Scientist: A cysteine sits among alanines and glycines in a loop of the target, a DUF3805 domain-containing protein from Gammaproteobacteria. The binder is an antibody Fv, numbered sequentially along each chain.

The target sequence is: MPIVHAPWWCLDIPDEWRAEEEDGAIVVVDPDDVGELCITVLRSEQGAVDVDALLEFSAELREQGHESKAACVAGLVGEYFAYQRDGESWREWFLAQEDALVIISYCCDAENESIDAAVIDEMLETFVLADNSEAAEPE

The starting design is: VH: QVQLVQSGAEVKKPGASVKVSCKASGYTFTDHLMHWVRQAPGQGLEWMGYINPGTGSAKYNEKFKGKATMTSDTSASTAYMELSSLRSDDTAVYYCARPEAPDSVAFAYWGQGTTVTVSS VL: DIVMTQSPSTLSASVGDRVTITCKASQSVLNHVAWYQQKPGKAPKLLISDASNLQSGVPSRFSGSGSGTEFTLTISSLQPDDFATYFCQQEVLYPLTFGQGTKLEIK

The predicted pose of the binder on its target:
Amino acid sequence: MPIVHAPWWCLDIPDEWRAEEEDGAIVVVDPDDVGELCITVLRSEQGAVDVDALLEFSAELREQGHESKAACVAGLVGEYFAYQRDGESWREWFLAQEDALVIISYCCDAENESIDAAVIDEMLETFVLADNSEAAEPE
Amino acid sequence: QVQLVQSGAEVKKPGASVKVSCKASGYTFTDHLMHWVRQAPGQGLEWMGYINPGTGSAKYNEKFKGKATMTSDTSASTAYMELSSLRSDDTAVYYCARPEAPDSVAFAYWGQGTTVTVSS
Amino acid sequence: DIVMTQSPSTLSASVGDRVTITCKASQSVLNHVAWYQQKPGKAPKLLISDASNLQSGVPSRFSGSGSGTEFTLTISSLQPDDFATYFCQQEVLYPLTFGQGTKLEIK
């Protein structure tokens, strides 16, 4: 099971899927190009991420009239949006834990909305943030 | 049918420790976080943290770091919470709670509660 | 931490009454609020998630509304089984926090 390593996080991806770095984000793609998963992690220098930070990054979606649902992914909590636009299916997460803001998007053609939905959910549950202390964790 | 069954009431002296168990049934134990919530006598509810049985990782409310230790035994489908260095203000009912869905933090399933009484 | 403040602390009402319990958050929690019912000696029971999403098996006389910082739980026609303590909970950031509770008593 391949593991994607980034400076602040890692994720297990299915066999034959691939991951590439693009403009400070990690982009994960299935072998048939059904859709694209994009993950960005931002670390705050100001301490714990608060609701205002979540609202700032998700404001455009709410201004467009989309409603969020409370979300929990791999223990991180925040907001989740699902919508269709111009023939595409979009799923977006804005999650926080301590000083990390995690922004995730998945986009595919609308007709393919259900093809990898469960795989994406299972994959995201393997997400792990790095501990800023870097102290050895108890075994 | 989801069930969470907790260990029985405990009476402890200050300075002791206690380990509360929460045995889960009716679902795949590793698919959901197990949270712990306390309720002091006559008081409201207070979130303490969770254990992820799938990974063994725990997250704590900062108030309870160093006080509570959350673990699980996947072969027994059981979550545990240990409270150390007990004080009288640790007297409370302690609940395990599971969210309605893996992507939720709204608690649909609760254990019956374990009363921990700390008295000299 | 997000502080959830309920009002009133105690409410006296009669069977058949319409009652409303409010919950205020110290900062916006969008629509991410859950409501619980708790009877003496029992664990809480989830009634509502995401401010207005009624849980399966909960009577339709229960409803929730609100967004941002102010939320309400409404019982349209009180039944004897509804006399209990009610808690709100924010679902948006750790630590998850609960309101202090509203005790609904028979008049």

Colleague: All the structures and binding effects here are computed, not measured. Each design is built on the best so far, the incumbent, and compared with it.

Scientist: How does light-chain D50W affect binding?

Colleague: Unfavourably: predicted binding suffers, so Asp50 stays. This aspartate hydrogen-bonds to the backbone of target Ala70. Tryptophan instead rests against target Lys69 and Ala70, while light-chain His32 loses its contacts with target Ser68 and Lys69. The large ring may be crowding the histidine.

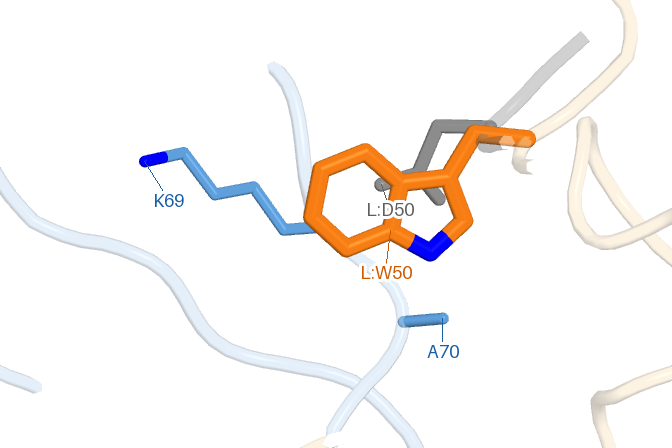
Light-chain D50W beside target Lys69 and Ala70, with the old side chain gray, the new one orange and target residues blue. Only one of the repeated predictions is pictured each time, with dashes for its possible hydrogen bonds; a bond that most other predictions lack is treated as absent in the text.

Scientist: Should I expect light-chain Y94L to boost binding?

Colleague: Yes, a large boost is predicted, and this becomes the incumbent. Leucine gives up tyrosine's packing and backbone hydrogen bond at target Gly75 but still meets target Val77. Light-chain Ile2 and Gln27 now reach target Val51, and light-chain Leu30 reaches target Arg62. A smaller hydrophobic residue in CDR-L3 may let the light chain settle closer.

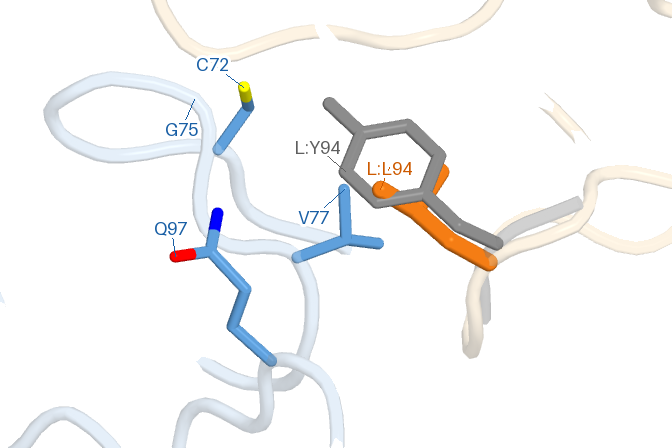
Light-chain Y94L with target Cys72, Gly75, Val77 and Gln97.

Scientist: How does heavy-chain Y50N fare against the incumbent?

Colleague: It fares far worse in the predictions. In the incumbent, this CDR-H2 tyrosine lies against target Gly75 and hydrogen-bonds to its backbone. Asparagine makes no lasting contact, although heavy-chain Lys59 now touches that glycine. Glycine leaves its backbone accessible to a flat ring, and asparagine is probably too short to substitute.

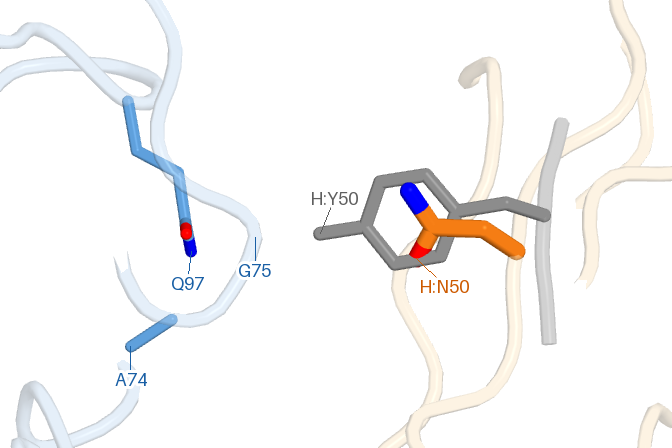
Heavy-chain Y50N with target Ala74, Gly75 and Gln97.

Scientist: Would I regret ordering light-chain L30K?

Colleague: Probably; modelled binding gets worse. Both side chains contact target Leu55 and Arg62 from CDR-L1, but lysine brings a positive charge near the arginine. That repulsion plausibly outweighs a new hydrogen bond between light-chain His32 and target Glu79.

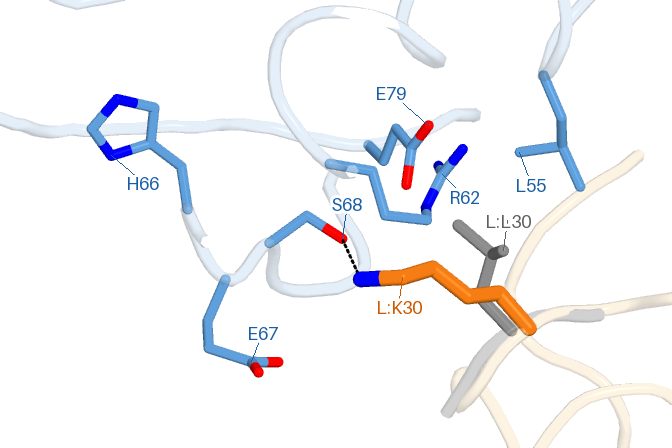
Light-chain L30K with target Leu55, Arg62, Ser68 and Glu79.

Scientist: Is binding better or worse after heavy-chain K59H and P102L together?

Colleague: Worse, as computed. Histidine touches target Gln97 and Glu98 but lacks lysine's salt bridge to the glutamate. Heavy-chain Pro102 only grazes target Cys72, whereas leucine reaches target Glu125. The salt bridge from heavy-chain Asp103 to target Lys69 also disappears. This pair alone cannot tell us which mutation is responsible.

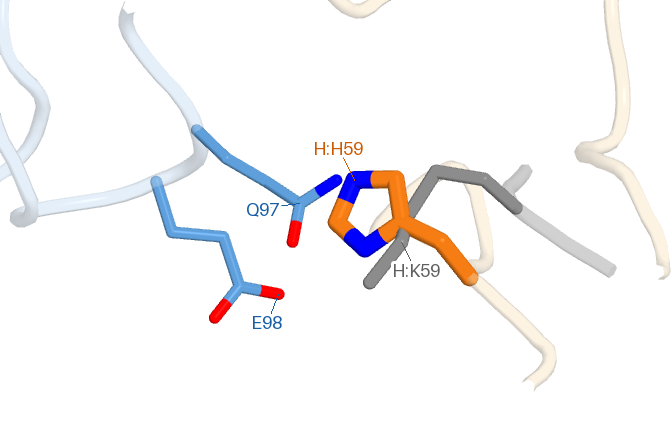
Heavy-chain K59H with target Gln97 and Glu98.

Scientist: Does light-chain H32K make the binder stick better?

Colleague: No, predicted binding is far worse. Histidine fits along target Ser68, Lys69 and Ala70, hydrogen-bonding to the serine and the alanine's backbone. The variant cannot be placed reliably, so its contacts are unknown. I suspect a flexible, charged chain cannot reproduce the ring's fit, especially near target Lys69.

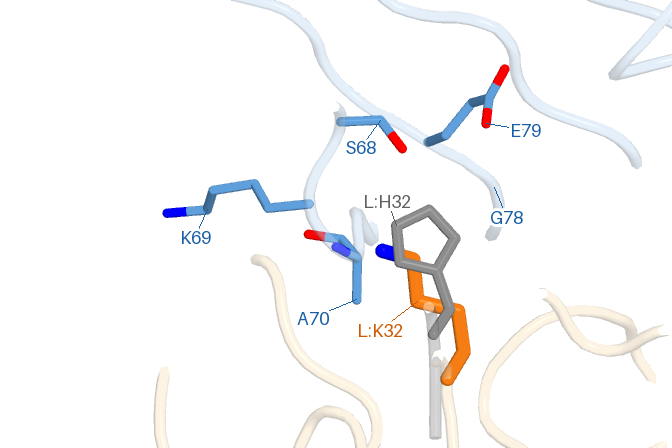
Light-chain H32K with target Ser68, Lys69, Ala70 and Glu79.

Scientist: What is the effect of heavy-chain L33K with light-chain L30F?

Colleague: Very unfavourable: predicted binding falls sharply. Heavy-chain Leu33 skims target Cys72 and Gly75, while light-chain Leu30 leans on target Leu55 and Arg62. No trustworthy arrangement emerges for the variant. Either a charge near that uncharged stretch of loop or a bulky ring against the helix could be the trouble.

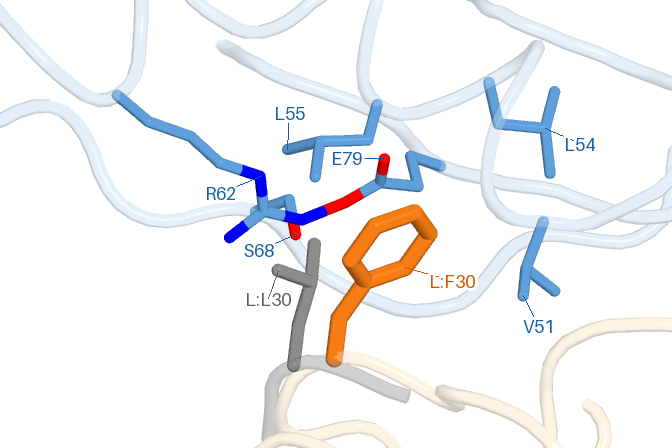
Light-chain L30F with target Leu55, Arg62, Ser68 and Glu79.

Scientist: Should I expect a boost from heavy-chain S104A with light-chain L30N?

Colleague: Yes, a boost is predicted, and both join the incumbent. Alanine, like serine, only brushes target Cys72. Asparagine keeps target Leu55, leaves Arg62 and hydrogen-bonds to Ser68 and Glu79, polar partners that suit an amide. Light-chain His32 also bonds to target Glu79, and heavy-chain Val105 trades target Cys72 for Ala70 and Ala71. Neither mutation can be credited separately.

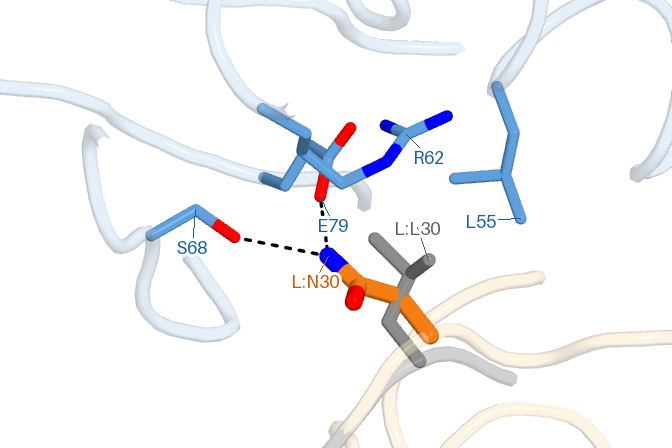
Light-chain L30N with target Leu55, Arg62, Ser68 and Glu79.

Scientist: How does light-chain V92I compare with that incumbent?

Colleague: It fares about equally in the predictions, so valine stays. Valine touches target Gly78, while isoleucine meets the hydrophobic helix residues Val51, Leu54 and Leu55. Light-chain Asn30 loses target Leu55, however, so packing may simply be redistributed.

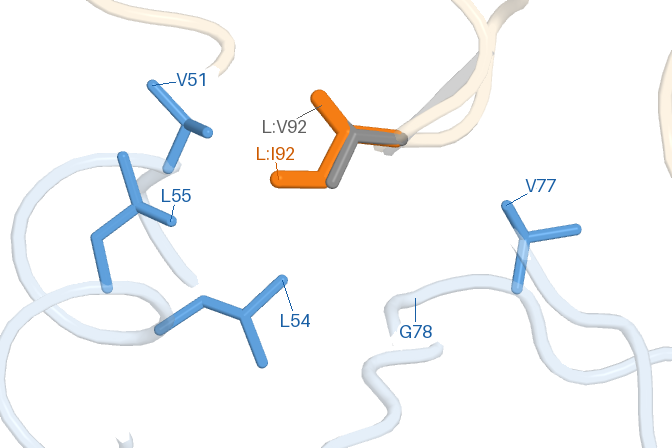
Light-chain V92I with target Val51, Leu54, Leu55 and Gly78.

Scientist: Is heavy-chain K59T something I'd regret ordering?

Colleague: Not really; expected binding is about the same, and the incumbent stands. Lysine lies against target Gln97 and forms a salt bridge with Glu98, whereas threonine hardly reaches Gln97. The bridge seems to contribute little, as often happens when water competes for the charges.

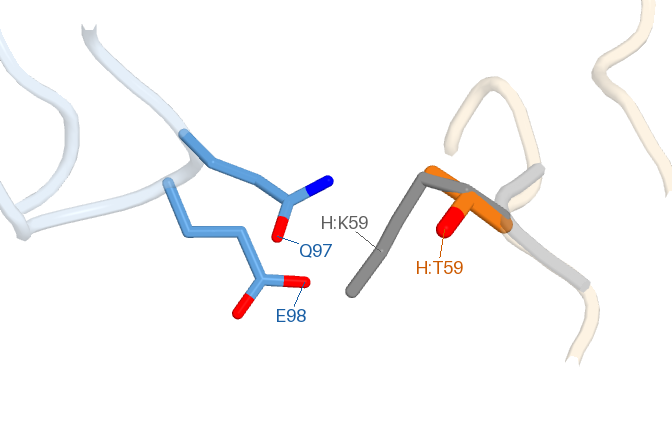
Heavy-chain K59T with target Gln97 and Glu98.

Scientist: Would binding be better or worse after light-chain V92Y?

Colleague: Far worse, the prediction says. Valine sits against target Gly78, but the tyrosine variant has no dependable bound structure. Since isoleucine is tolerated, my inference is that the space accepts a modest aliphatic group but not a large aromatic ring.

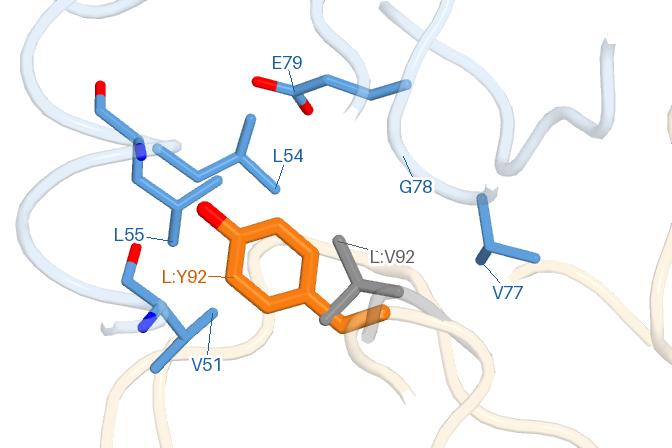
Light-chain V92Y, overlaid on the incumbent's pose, with target Val51, Leu54, Leu55 and Gly78.

Scientist: Does heavy-chain K59H alone make it stick better?

Colleague: No, computed binding stays roughly level, and lysine is retained. Histidine again contacts target Gln97 and Glu98 without the salt bridge. That casts suspicion on heavy-chain P102L in the earlier pair, although the incumbent has changed since then.

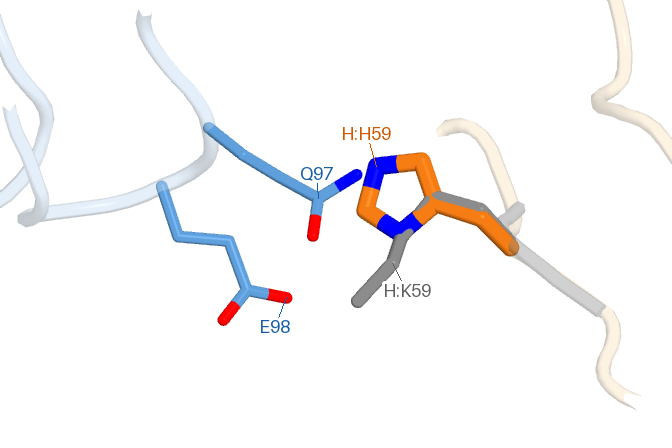
Heavy-chain K59H with target Gln97 and Glu98.

Scientist: How would you characterise light-chain D50E with light-chain L94D?

Colleague: Strongly unfavourable for predicted binding. Glutamate preserves aspartate's contact with target Lys69 and its bond to the Ala70 backbone, adding some packing on that alanine. At light-chain position 94, leucine's packing against target Val77 gives way to glancing contacts. A charge beside that hydrophobic residue is the likelier cause, though neither mutation is isolated.

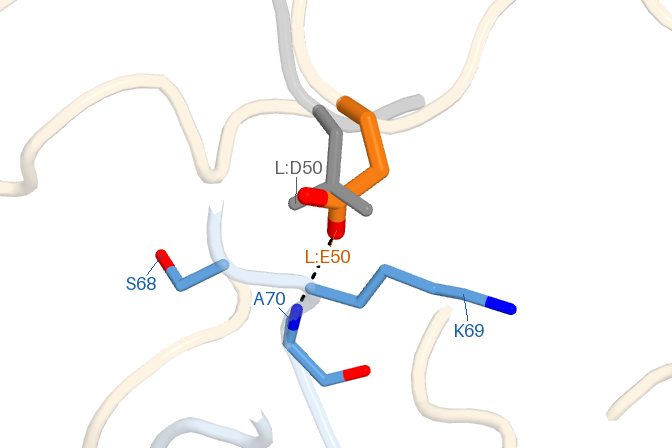
Light-chain D50E with target Ser68, Lys69 and Ala70.

Scientist: Is light-chain L93M likely to boost binding?

Colleague: No, expect little change, so leucine stays. It touches target Val51, and the longer methionine also reaches target Asp50 and Leu54. The contacts do not explain why that wider reach brings no benefit.

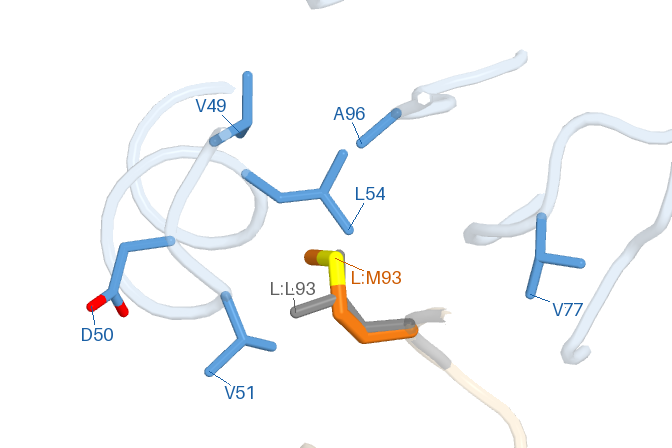
Light-chain L93M with target Asp50, Val51 and Leu54.

Scientist: How does light-chain N30P fare?

Colleague: About equally, as modelled, so asparagine remains. Proline keeps target Leu55 and adds Arg62, but cannot make the side-chain hydrogen bonds to Ser68 and Glu79. Light-chain Asn31 gains a bond to the backbone of target Ser68, which may compensate.

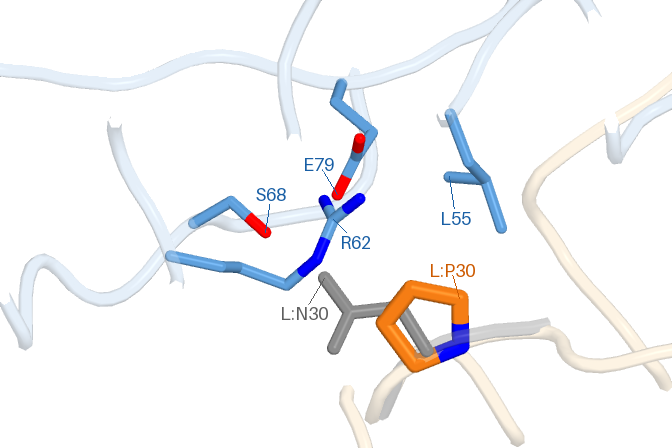
Light-chain N30P with target Leu55, Arg62, Ser68 and Glu79.

Scientist: Would I regret ordering light-chain N30S with light-chain V92I?

Colleague: Not really; predicted binding is similar, and the incumbent holds. Serine loses asparagine's hydrogen bonds and makes only faint contact, while isoleucine adds target Val51, Leu54 and Leu55 to valine's Gly78. Since isoleucine alone is also neutral, those hydrogen bonds appear dispensable.

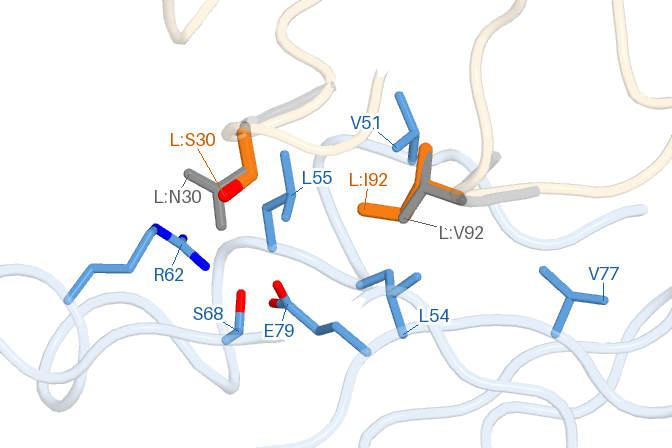
Light-chain N30S and V92I with target Val51, Leu54, Leu55, Ser68 and Glu79.

Scientist: Does heavy-chain A104W with light-chain H32N make it stick better?

Colleague: No, modelled binding is worse. Where alanine brushes target Cys72, tryptophan lies against target Lys69, and heavy-chain Asp103 loses its salt bridge to that lysine. Asparagine keeps histidine's bond to target Ser68 and packing on Ala70, but loses Lys69, Glu79 and the Ala70 backbone bond. Either mutation could account for the decline, despite new bonds from light-chain Asn31 to target Ser68.

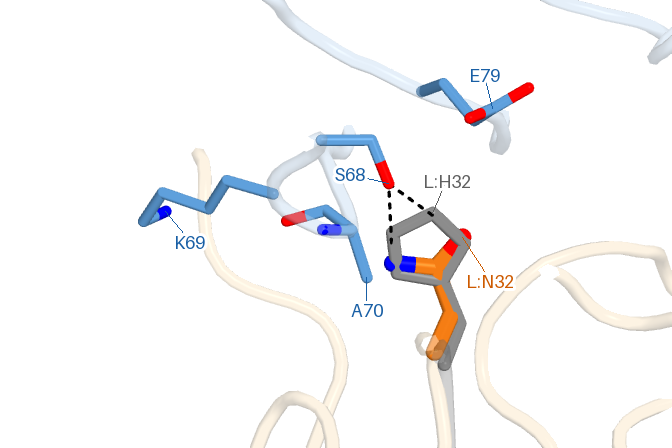
Light-chain H32N with target Ser68, Lys69, Ala70 and Glu79.

Scientist: Which design ranks best overall?

Colleague: The one carrying light-chain Y94L and L30N with heavy-chain S104A. It is predicted to bind far better than the start, and its interface is modelled with confidence.

Its sequence is: VH: QVQLVQSGAEVKKPGASVKVSCKASGYTFTDHLMHWVRQAPGQGLEWMGYINPGTGSAKYNEKFKGKATMTSDTSASTAYMELSSLRSDDTAVYYCARPEAPDAVAFAYWGQGTTVTVSS VL: DIVMTQSPSTLSASVGDRVTITCKASQSVNNHVAWYQQKPGKAPKLLISDASNLQSGVPSRFSGSGSGTEFTLTISSLQPDDFATYFCQQEVLLPLTFGQGTKLEIK

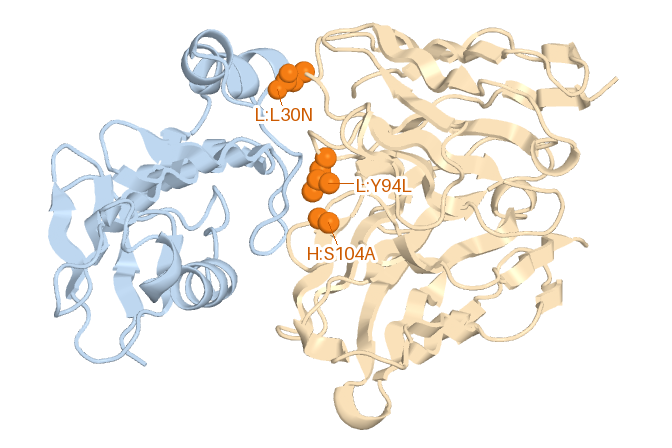
The whole final complex, with the target pale blue, the binder pale orange and side chains that differ from the start as orange spheres.

Scientist: What does this target want from a binder?

Colleague: The predictions favor a close fit along the target loop from Ser68 to Gly78, whose small residues leave the backbone within reach. Keep the rings of light-chain His32, against target Ser68 to Ala70 and Glu79, and heavy-chain Tyr50, over target Gly75. Two aspartates also engage this loop: light-chain Asp50 bonds to the backbone of target Ala70, and heavy-chain Asp103 pairs its charge with target Lys69 and its backbone with that of Cys72.

They also favor moderately sized aliphatic residues facing target Val77 and Val51, above all leucine at light-chain position 94, with heavy-chain Val105 and light-chain Leu93 adding packing. Light-chain position 92 takes valine or isoleucine. There is more freedom at light-chain position 30, which accepts compact asparagine, proline or serine, and at heavy-chain position 59, where the salt bridge appears optional.

The predictions argue against large aromatics at light-chain positions 50 and 92, lysine at light-chain positions 30 and 32, and, less certainly, a negative charge beside target Val77.